Mutational analysis of a minibinder against arginase

The target is arginase from Pterygota, possibly a single domain of the protein.

Target sequence: MNLISVKNVAYIGLRSVDDYERYIIDKYRITAFAMEDIEKHGIIEITERALEAINPKNNRSLHVSYDIDSLDTLEAPSTGTSVRGGLTLREGVSLLEIVHKTNTLAAFDLVEVNPKIGGEEDVMKTLEAAKFLIMAAFGYKRKGSPPPVI

Starting binder sequence: SFSLRRRRLPDGRTEIVLEFDVSPNLRVRVRLRYDEDDDEYVTIAVFRRNEPDGRLVEPESVN

Structure prediction before any mutation:
């Protein structure tokens, strides 16, 4: 499960919420978006809604804890609880690009990586996915950057 | 560019080093260290403030 957190918390990409978790989310009015929300609205809209809920004035420091389990098994197999039907790498990258654009990201953790799970090819896929997620959080632009000018 | 290196440390742990460029002015090097006999997950504690040109950022794994 992916987390964007500061003093206020938002969850993006919930996919197996049990009754107790649902109770806690409802009781504390936690901002939470499940995979159904992402399917309906897209990762860009959901990420923007999450940021609006927890950092509406872009004046708080963001801490993102990114759970690599959120990615589909084919994207990141070297993790303990990977599930088919997770996020694409493109969706994870898009989320973190939006987070970077706020200029408020103060801390970023990438969690649930386990290099001991799977074969060597699985580890390579997972670490490559981790690389692209980290690049997005640091502001890598897939569209490229203008060259330094005169 | 992207590089990945794996080696055994003198203390018996395994180290994986990920190194890549984010932009012409920002390079990231990640060192993941873990015990092959331990079932713990690896957390990459990536902490970033926007850094000036040519900086190397070296996140660390934590268990």
């Amino acid at each position: 499960m992916n987390l964007i957190s500061v003093k206020n918390v938002a969850y993006i990409g919930l996919r197996s919420v049990d009754d107790y978790e649902r109770y806690i989310i409802d009781k504390y009015r936690i901002t939470a978006f499940a995979m159904e929300d992402i399917e309906k609205h897209g990762i860009i809209e959901i990420t923007e809604r999450a940021l609006e809920a927890i950092n509406p004035k872009n004046n708080r420091s963001l801490h993102v804890s990114y759970d690599i389990d959120s990615l589909d098994t084919l994207e990141a197999p070297s993790t303990g609880t990977s599930v088919r039907g997770g996020l694409t790498l493109r969706e994870g990258v898009s989320l973190l690009e939006i987070v970077h654009k706020t200029n408020t990201l103060a801390a970023f953790d990438l969690v649930e990586v386990n290099p001991k799970i799977g074969g060597e090819e699985d580890v390579m896929k997972t670490l490559e996915a981790a690389k692209f997620l980290i690049m997005a959080a640091f502001g890598y632009k897939r569209k490229g950057s203008p060259p330094p000018v005169i | 560019s992207f590089s990945l290196r794996r080696r055994r440390l003198p203390d018996g742990r395994t180290e994986i080093v990920l190194e890549f460029d984010v932009s012409p002015n920002l390079r990231v090097r990640v060192r993941l260290r873990y015990d092959e006999d331990d079932d713990e997950y690896v957390t990459i504690a990536v902490f970033r403030r926007n850094e000036p040109d040519g900086r190397l950022v070296e996140p660390e794994s934590v268990n």

All structures and binding outcomes described here are computed predictions and have not been measured.

The first variant introduces R6E and I44M into the starting binder, the initial template, and is strongly disfavored by the calculation. In the template, R6 only grazes target E120 and V123, whereas I44, on strand 4, packs against target L110 and shares a backbone hydrogen bond with it. The variant has no reliable pose, so the loss cannot be assigned to either mutation.

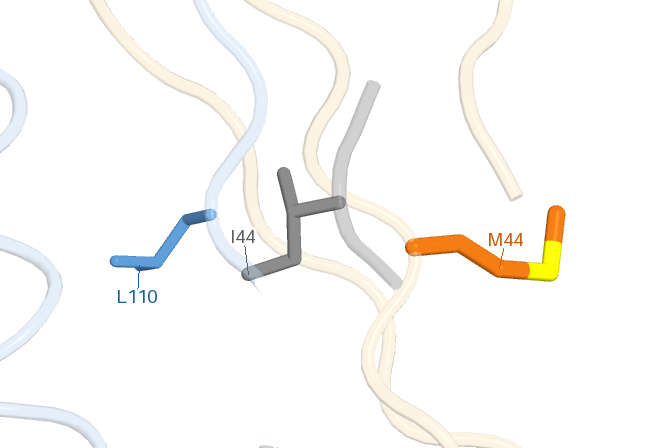
I44M beside target L110, with the variant laid onto the template pose and the old side chain in gray, the new one in orange and the target in blue. These views use one predicted model apiece and draw its polar contacts as dashes; a bond that most other predictions lack is treated as absent in the text.

With R48V alone, predicted affinity is much lower. R48, in the loop after strand 4, rests on target F138, and the variant cannot be placed with confidence. A short, β-branched valine may be unable to reach that ring.

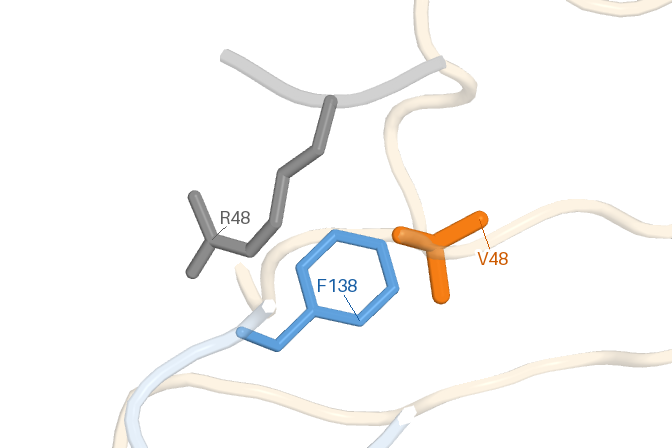
R48V near target F138, with the variant superimposed on the template pose.

Y41G is predicted to improve binding. Y41, in the loop before strand 4, lies against target G80, E112 and N114, while glycine only brushes V113 and N114. Its neighbors, however, engage more closely: binder D39 gains a backbone hydrogen bond to target N114, and binder V42 pairs with the backbone of target E112 and shifts its packing from P115 to V113. Removing the ring probably lets this segment settle against the target strand. The variant becomes the template.

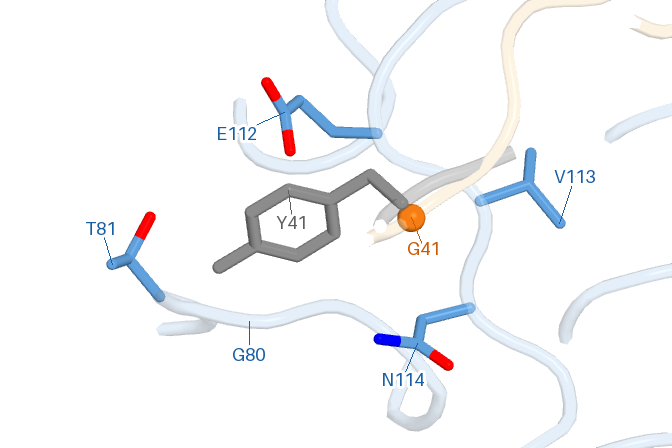
Y41G with target G80, T81, E112, V113 and N114.

When V46M and R48L are added together, the modelled interface improves. M46, on strand 4, keeps the backbone hydrogen bond to target F108 and the packing against F108, I134 and F138. R48, which in this template forms a salt bridge with target D109, gives way to a leucine that contacts target L105, A106, A107, F108 and F138 and pairs with the A106 backbone. This nonpolar fit appears to outweigh the lost salt bridge and the contacts that binder F47 gives up with target L105 and F108, although the comparison does not separate the mutations. Both are carried forward.

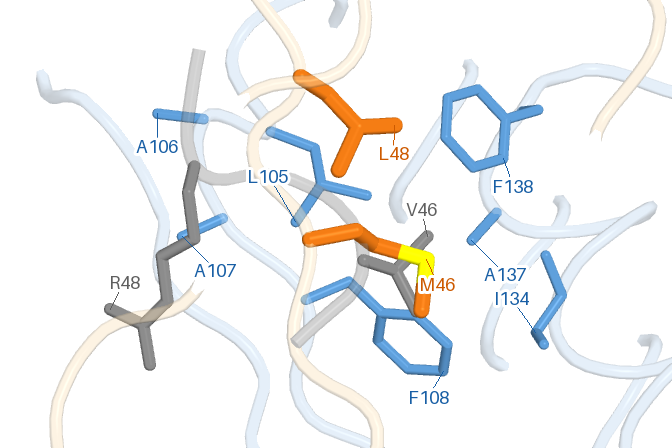
V46M and R48L among target L105 to F108, I134 and F138.

The combination of Y34D and T43W is strongly disfavored by the calculation. In the template, Y34 on strand 3 lies against target P115 and K116, and T43 on strand 4 touches target V111. No dependable pose is obtained, and either the loss of the tyrosine ring or crowding by tryptophan could be responsible.

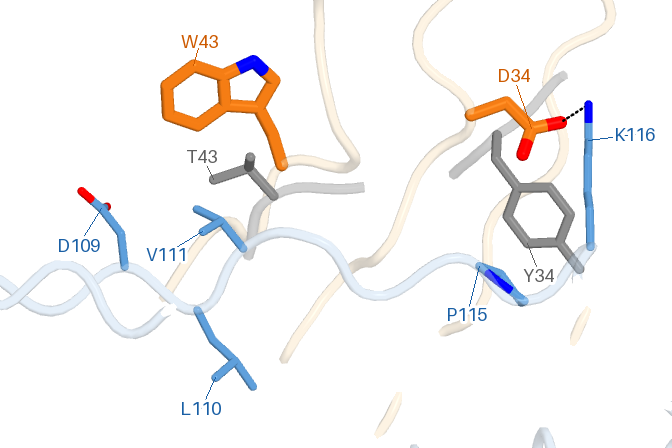
T43W and Y34D with target D109, L110, V111, P115 and K116.

For L4V with A45R, predicted affinity is higher. On strand 4, A45 scarcely reaches target F108 and D109, whereas R45 packs against D109 and forms a salt bridge with it. On strand 1, the smaller V4 keeps target M124 but releases L127, which binder L18 now contacts. Binder F2 and T43 gain contacts with target E128 and D109, respectively, while binder V28 loses target F138. The new charge pair is a plausible source of the gain, but is not tested alone. Both mutations enter the template.

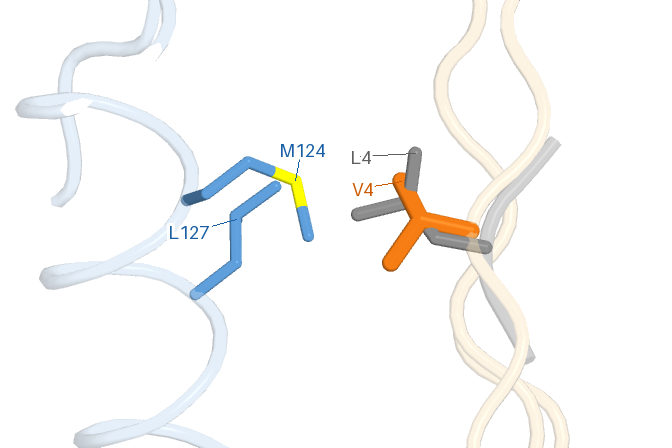
L4V beside target M124 and L127.

L32V with D35V leaves predicted binding essentially unchanged. L32, on strand 3, is marginally in contact with target V113 and L127, and valine makes a similarly faint contact with P115. Loop residue 35 bonds to target K116 through the backbone, an interaction that valine preserves. The template is retained.

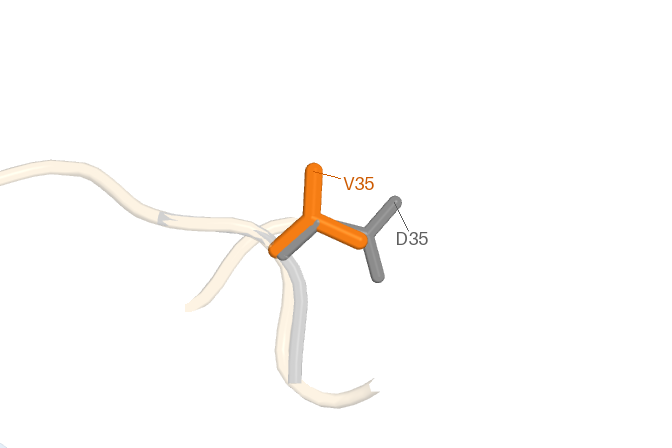
D35V, with no target residue close enough to be drawn.

With M46P and L48A, the modelled interface deteriorates. Proline still packs against target F108, I134 and F138, but it has no amide hydrogen, and the backbone bond to F108 disappears. A48 retains only target F138 and no longer pairs with A106. Binder V42, F47 and V57 also lose packing. Each mutation could plausibly loosen this end of the strand pairing.

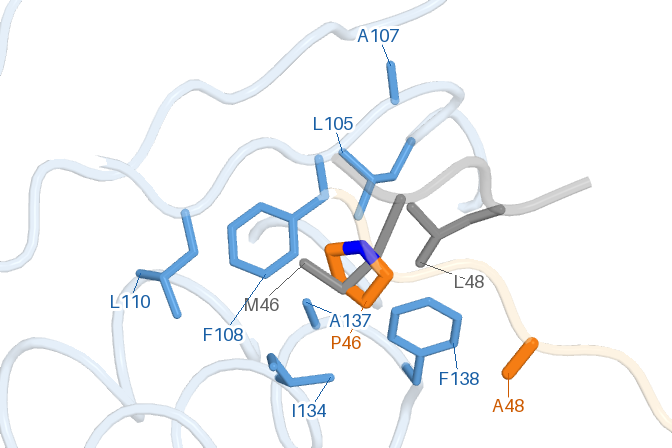
M46P and L48A with target L105, A107, F108, I134 and F138.

The reversion L48R is predicted to impair binding. Arginine keeps the backbone bond to target A106 and packs against L105 and A106, but gives up A107, F108 and F138. Binder V42 and V57 lose contacts as well. This single change shows that leucine is preferred in the present template, probably because it suits the nonpolar patch better than a charged side chain does.

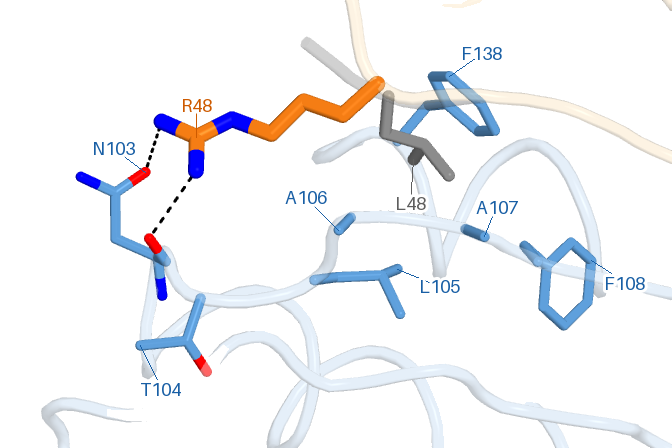
L48R beside target N103 to F108 and F138.

Combining F20E with V42M gives a much lower predicted affinity. F20, on strand 2, covers K131, I134 and M135 of a target helix, whereas glutamate forms a salt bridge with K131 and abandons the other residues. M42 preserves the backbone bonds to target E112 and V113 but packs against P115 instead of V113. Among other changes, the salt bridge from binder D38 to target K116 is lost. The new charge pair seems a poor substitute for aromatic packing, though V42M may share the responsibility.

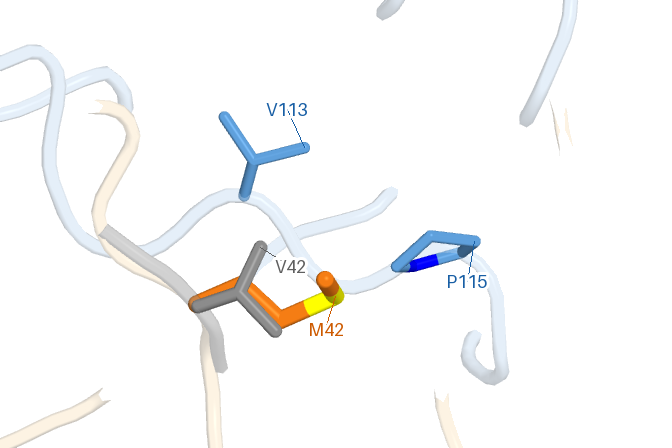
V42M with target V113 and P115.

L32Y is disfavored by the calculation. Tyrosine packs against target V113 and L127, which leucine hardly reaches, and binder V4 and V28 gain contacts. However, binder I16 and L18 both lose target L127, and binder V42 loses its backbone bond to target E112. The larger ring may make its contacts at the expense of its neighbors.

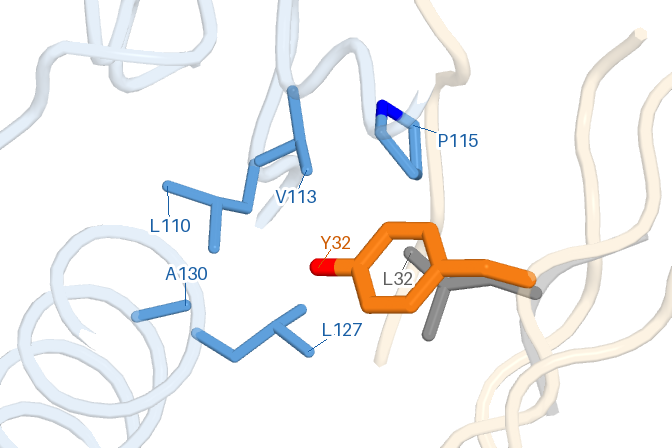
L32Y among target L110, V113, P115, L127 and A130.

Y34R together with D39Q is predicted to impair binding severely. In the template, Y34 packs against target P115 and K116, and loop residue D39 makes a backbone hydrogen bond to target N114. The variant yields no trustworthy pose for comparison. Both variants that place a charge at position 34 fare badly, which suggests a need for the ring, but each carries a second mutation.

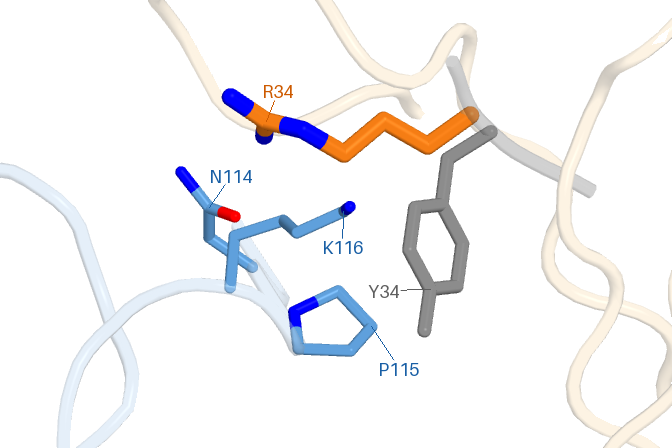
Y34R near target N114, P115 and K116.

With G41Y and R45F, the modelled interface deteriorates sharply. The binder shifts on the target: F45 lies against target F108, I134 and F138, the salt bridge to D109 is gone, and Y41 rests on target N114, P115 and K116. Some contacts form elsewhere, but binder F2, I16 and L26 lose their packing against target E128, L127 and F138, respectively. The added rings may be accommodated only by displacing the binder, and their separate effects are unresolved.

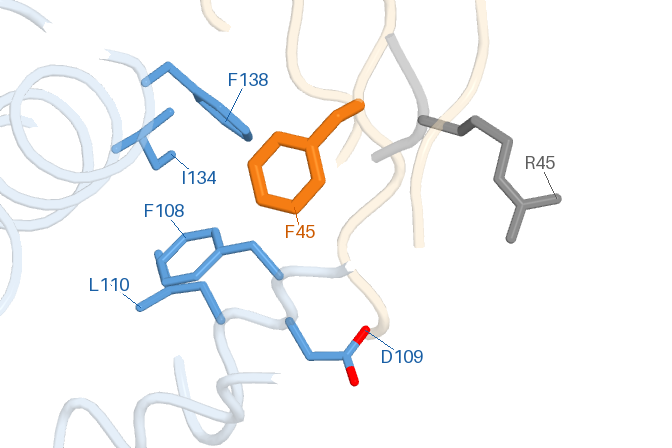
R45F with target F108, D109, L110, I134 and F138, with the old binder laid onto the new pose.

For T43F with R45M, predicted affinity is far lower. F43 contacts the same target residues as threonine, D109 and V111, whereas M45 only skims F108 and D109 and cannot form the salt bridge. Binder V42 also loses its packing against target V113. The result is consistent with a preference for positive charge at position 45, although a penalty for bulk at position 43 is also possible.

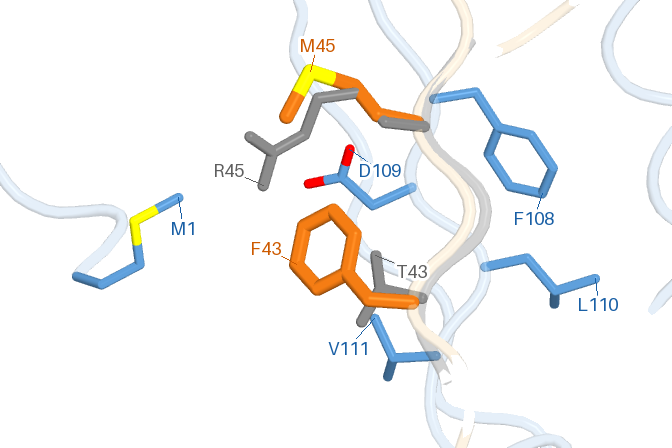
T43F and R45M with target M1 and F108 to V111.

D38G has no appreciable effect on predicted affinity. Glycine at this loop position loses the salt bridge to target K116 but keeps the backbone hydrogen bond, suggesting that this charge pair contributes little. The mutation is not carried forward.

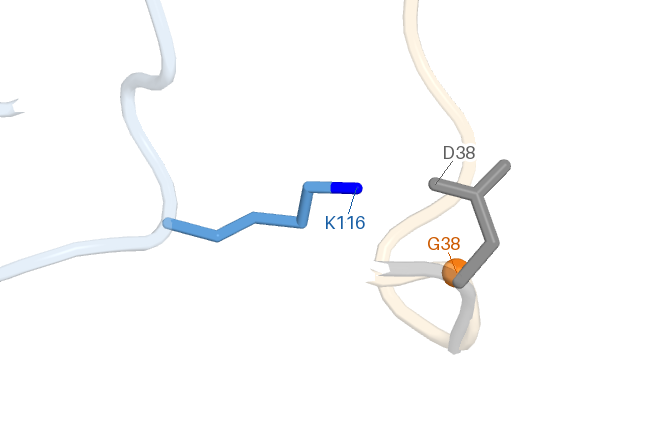
D38G beside target K116.

D35Y is neither favored nor disfavored by the calculation. Tyrosine makes only glancing contact with target K116, which loses both the backbone hydrogen bond from binder residue 35 and the salt bridge with binder D38. These loop interactions appear dispensable, and the template stays as it is.

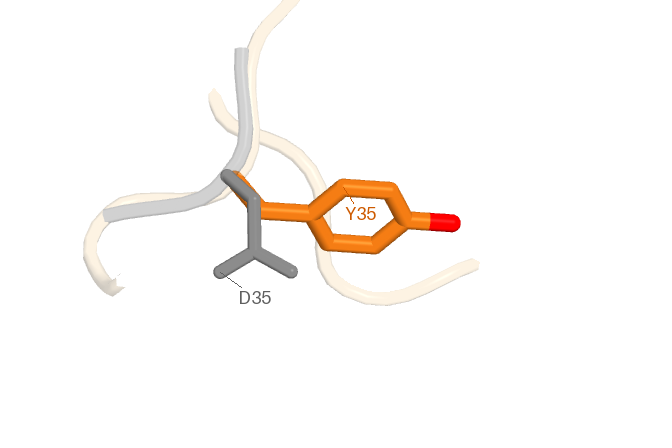
D35Y, with no target residue near enough to appear.

The best design overall carries L4V, Y41G, A45R, V46M and R48L. Its interface is modelled with confidence, and its predicted affinity is much higher than that of the starting binder.

Final binder sequence: SFSVRRRRLPDGRTEIVLEFDVSPNLRVRVRLRYDEDDDEGVTIRMFLRNEPDGRLVEPESVN

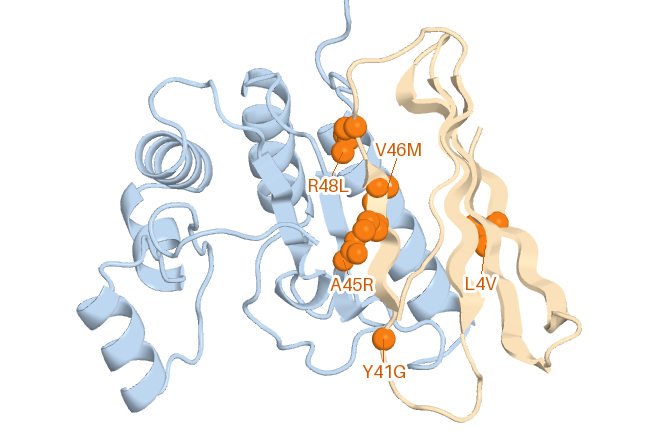
The final complex, with the target in pale blue, the binder in pale orange and the side chains that differ from the start as orange spheres.

The predictions favor a binder that pairs its backbone with target A106 to V113, here through V42, I44, M46 and L48, and covers the adjacent helix with nonpolar side chains, here F2, V4, I16, L18, F20, V22, L26 and V57. Along the paired segment, the clearest preferences are for glycine over tyrosine at binder position 41 and for leucine at 48, in the patch around target F108 and F138. Evidence from paired mutations, which is less certain, supports a nonpolar residue such as methionine at 46, arginine at 45 opposite target D109, a small residue at 43, and aromatic rings at 20 and 34. Binder loop positions 35 and 38 tolerate the substitutions tried. With the same caution about paired mutations, the calculations argue against proline in the paired strand, short or charged side chains at 48, charges at 20 or 34, and bulky rings at 32, 41, 43 or 45.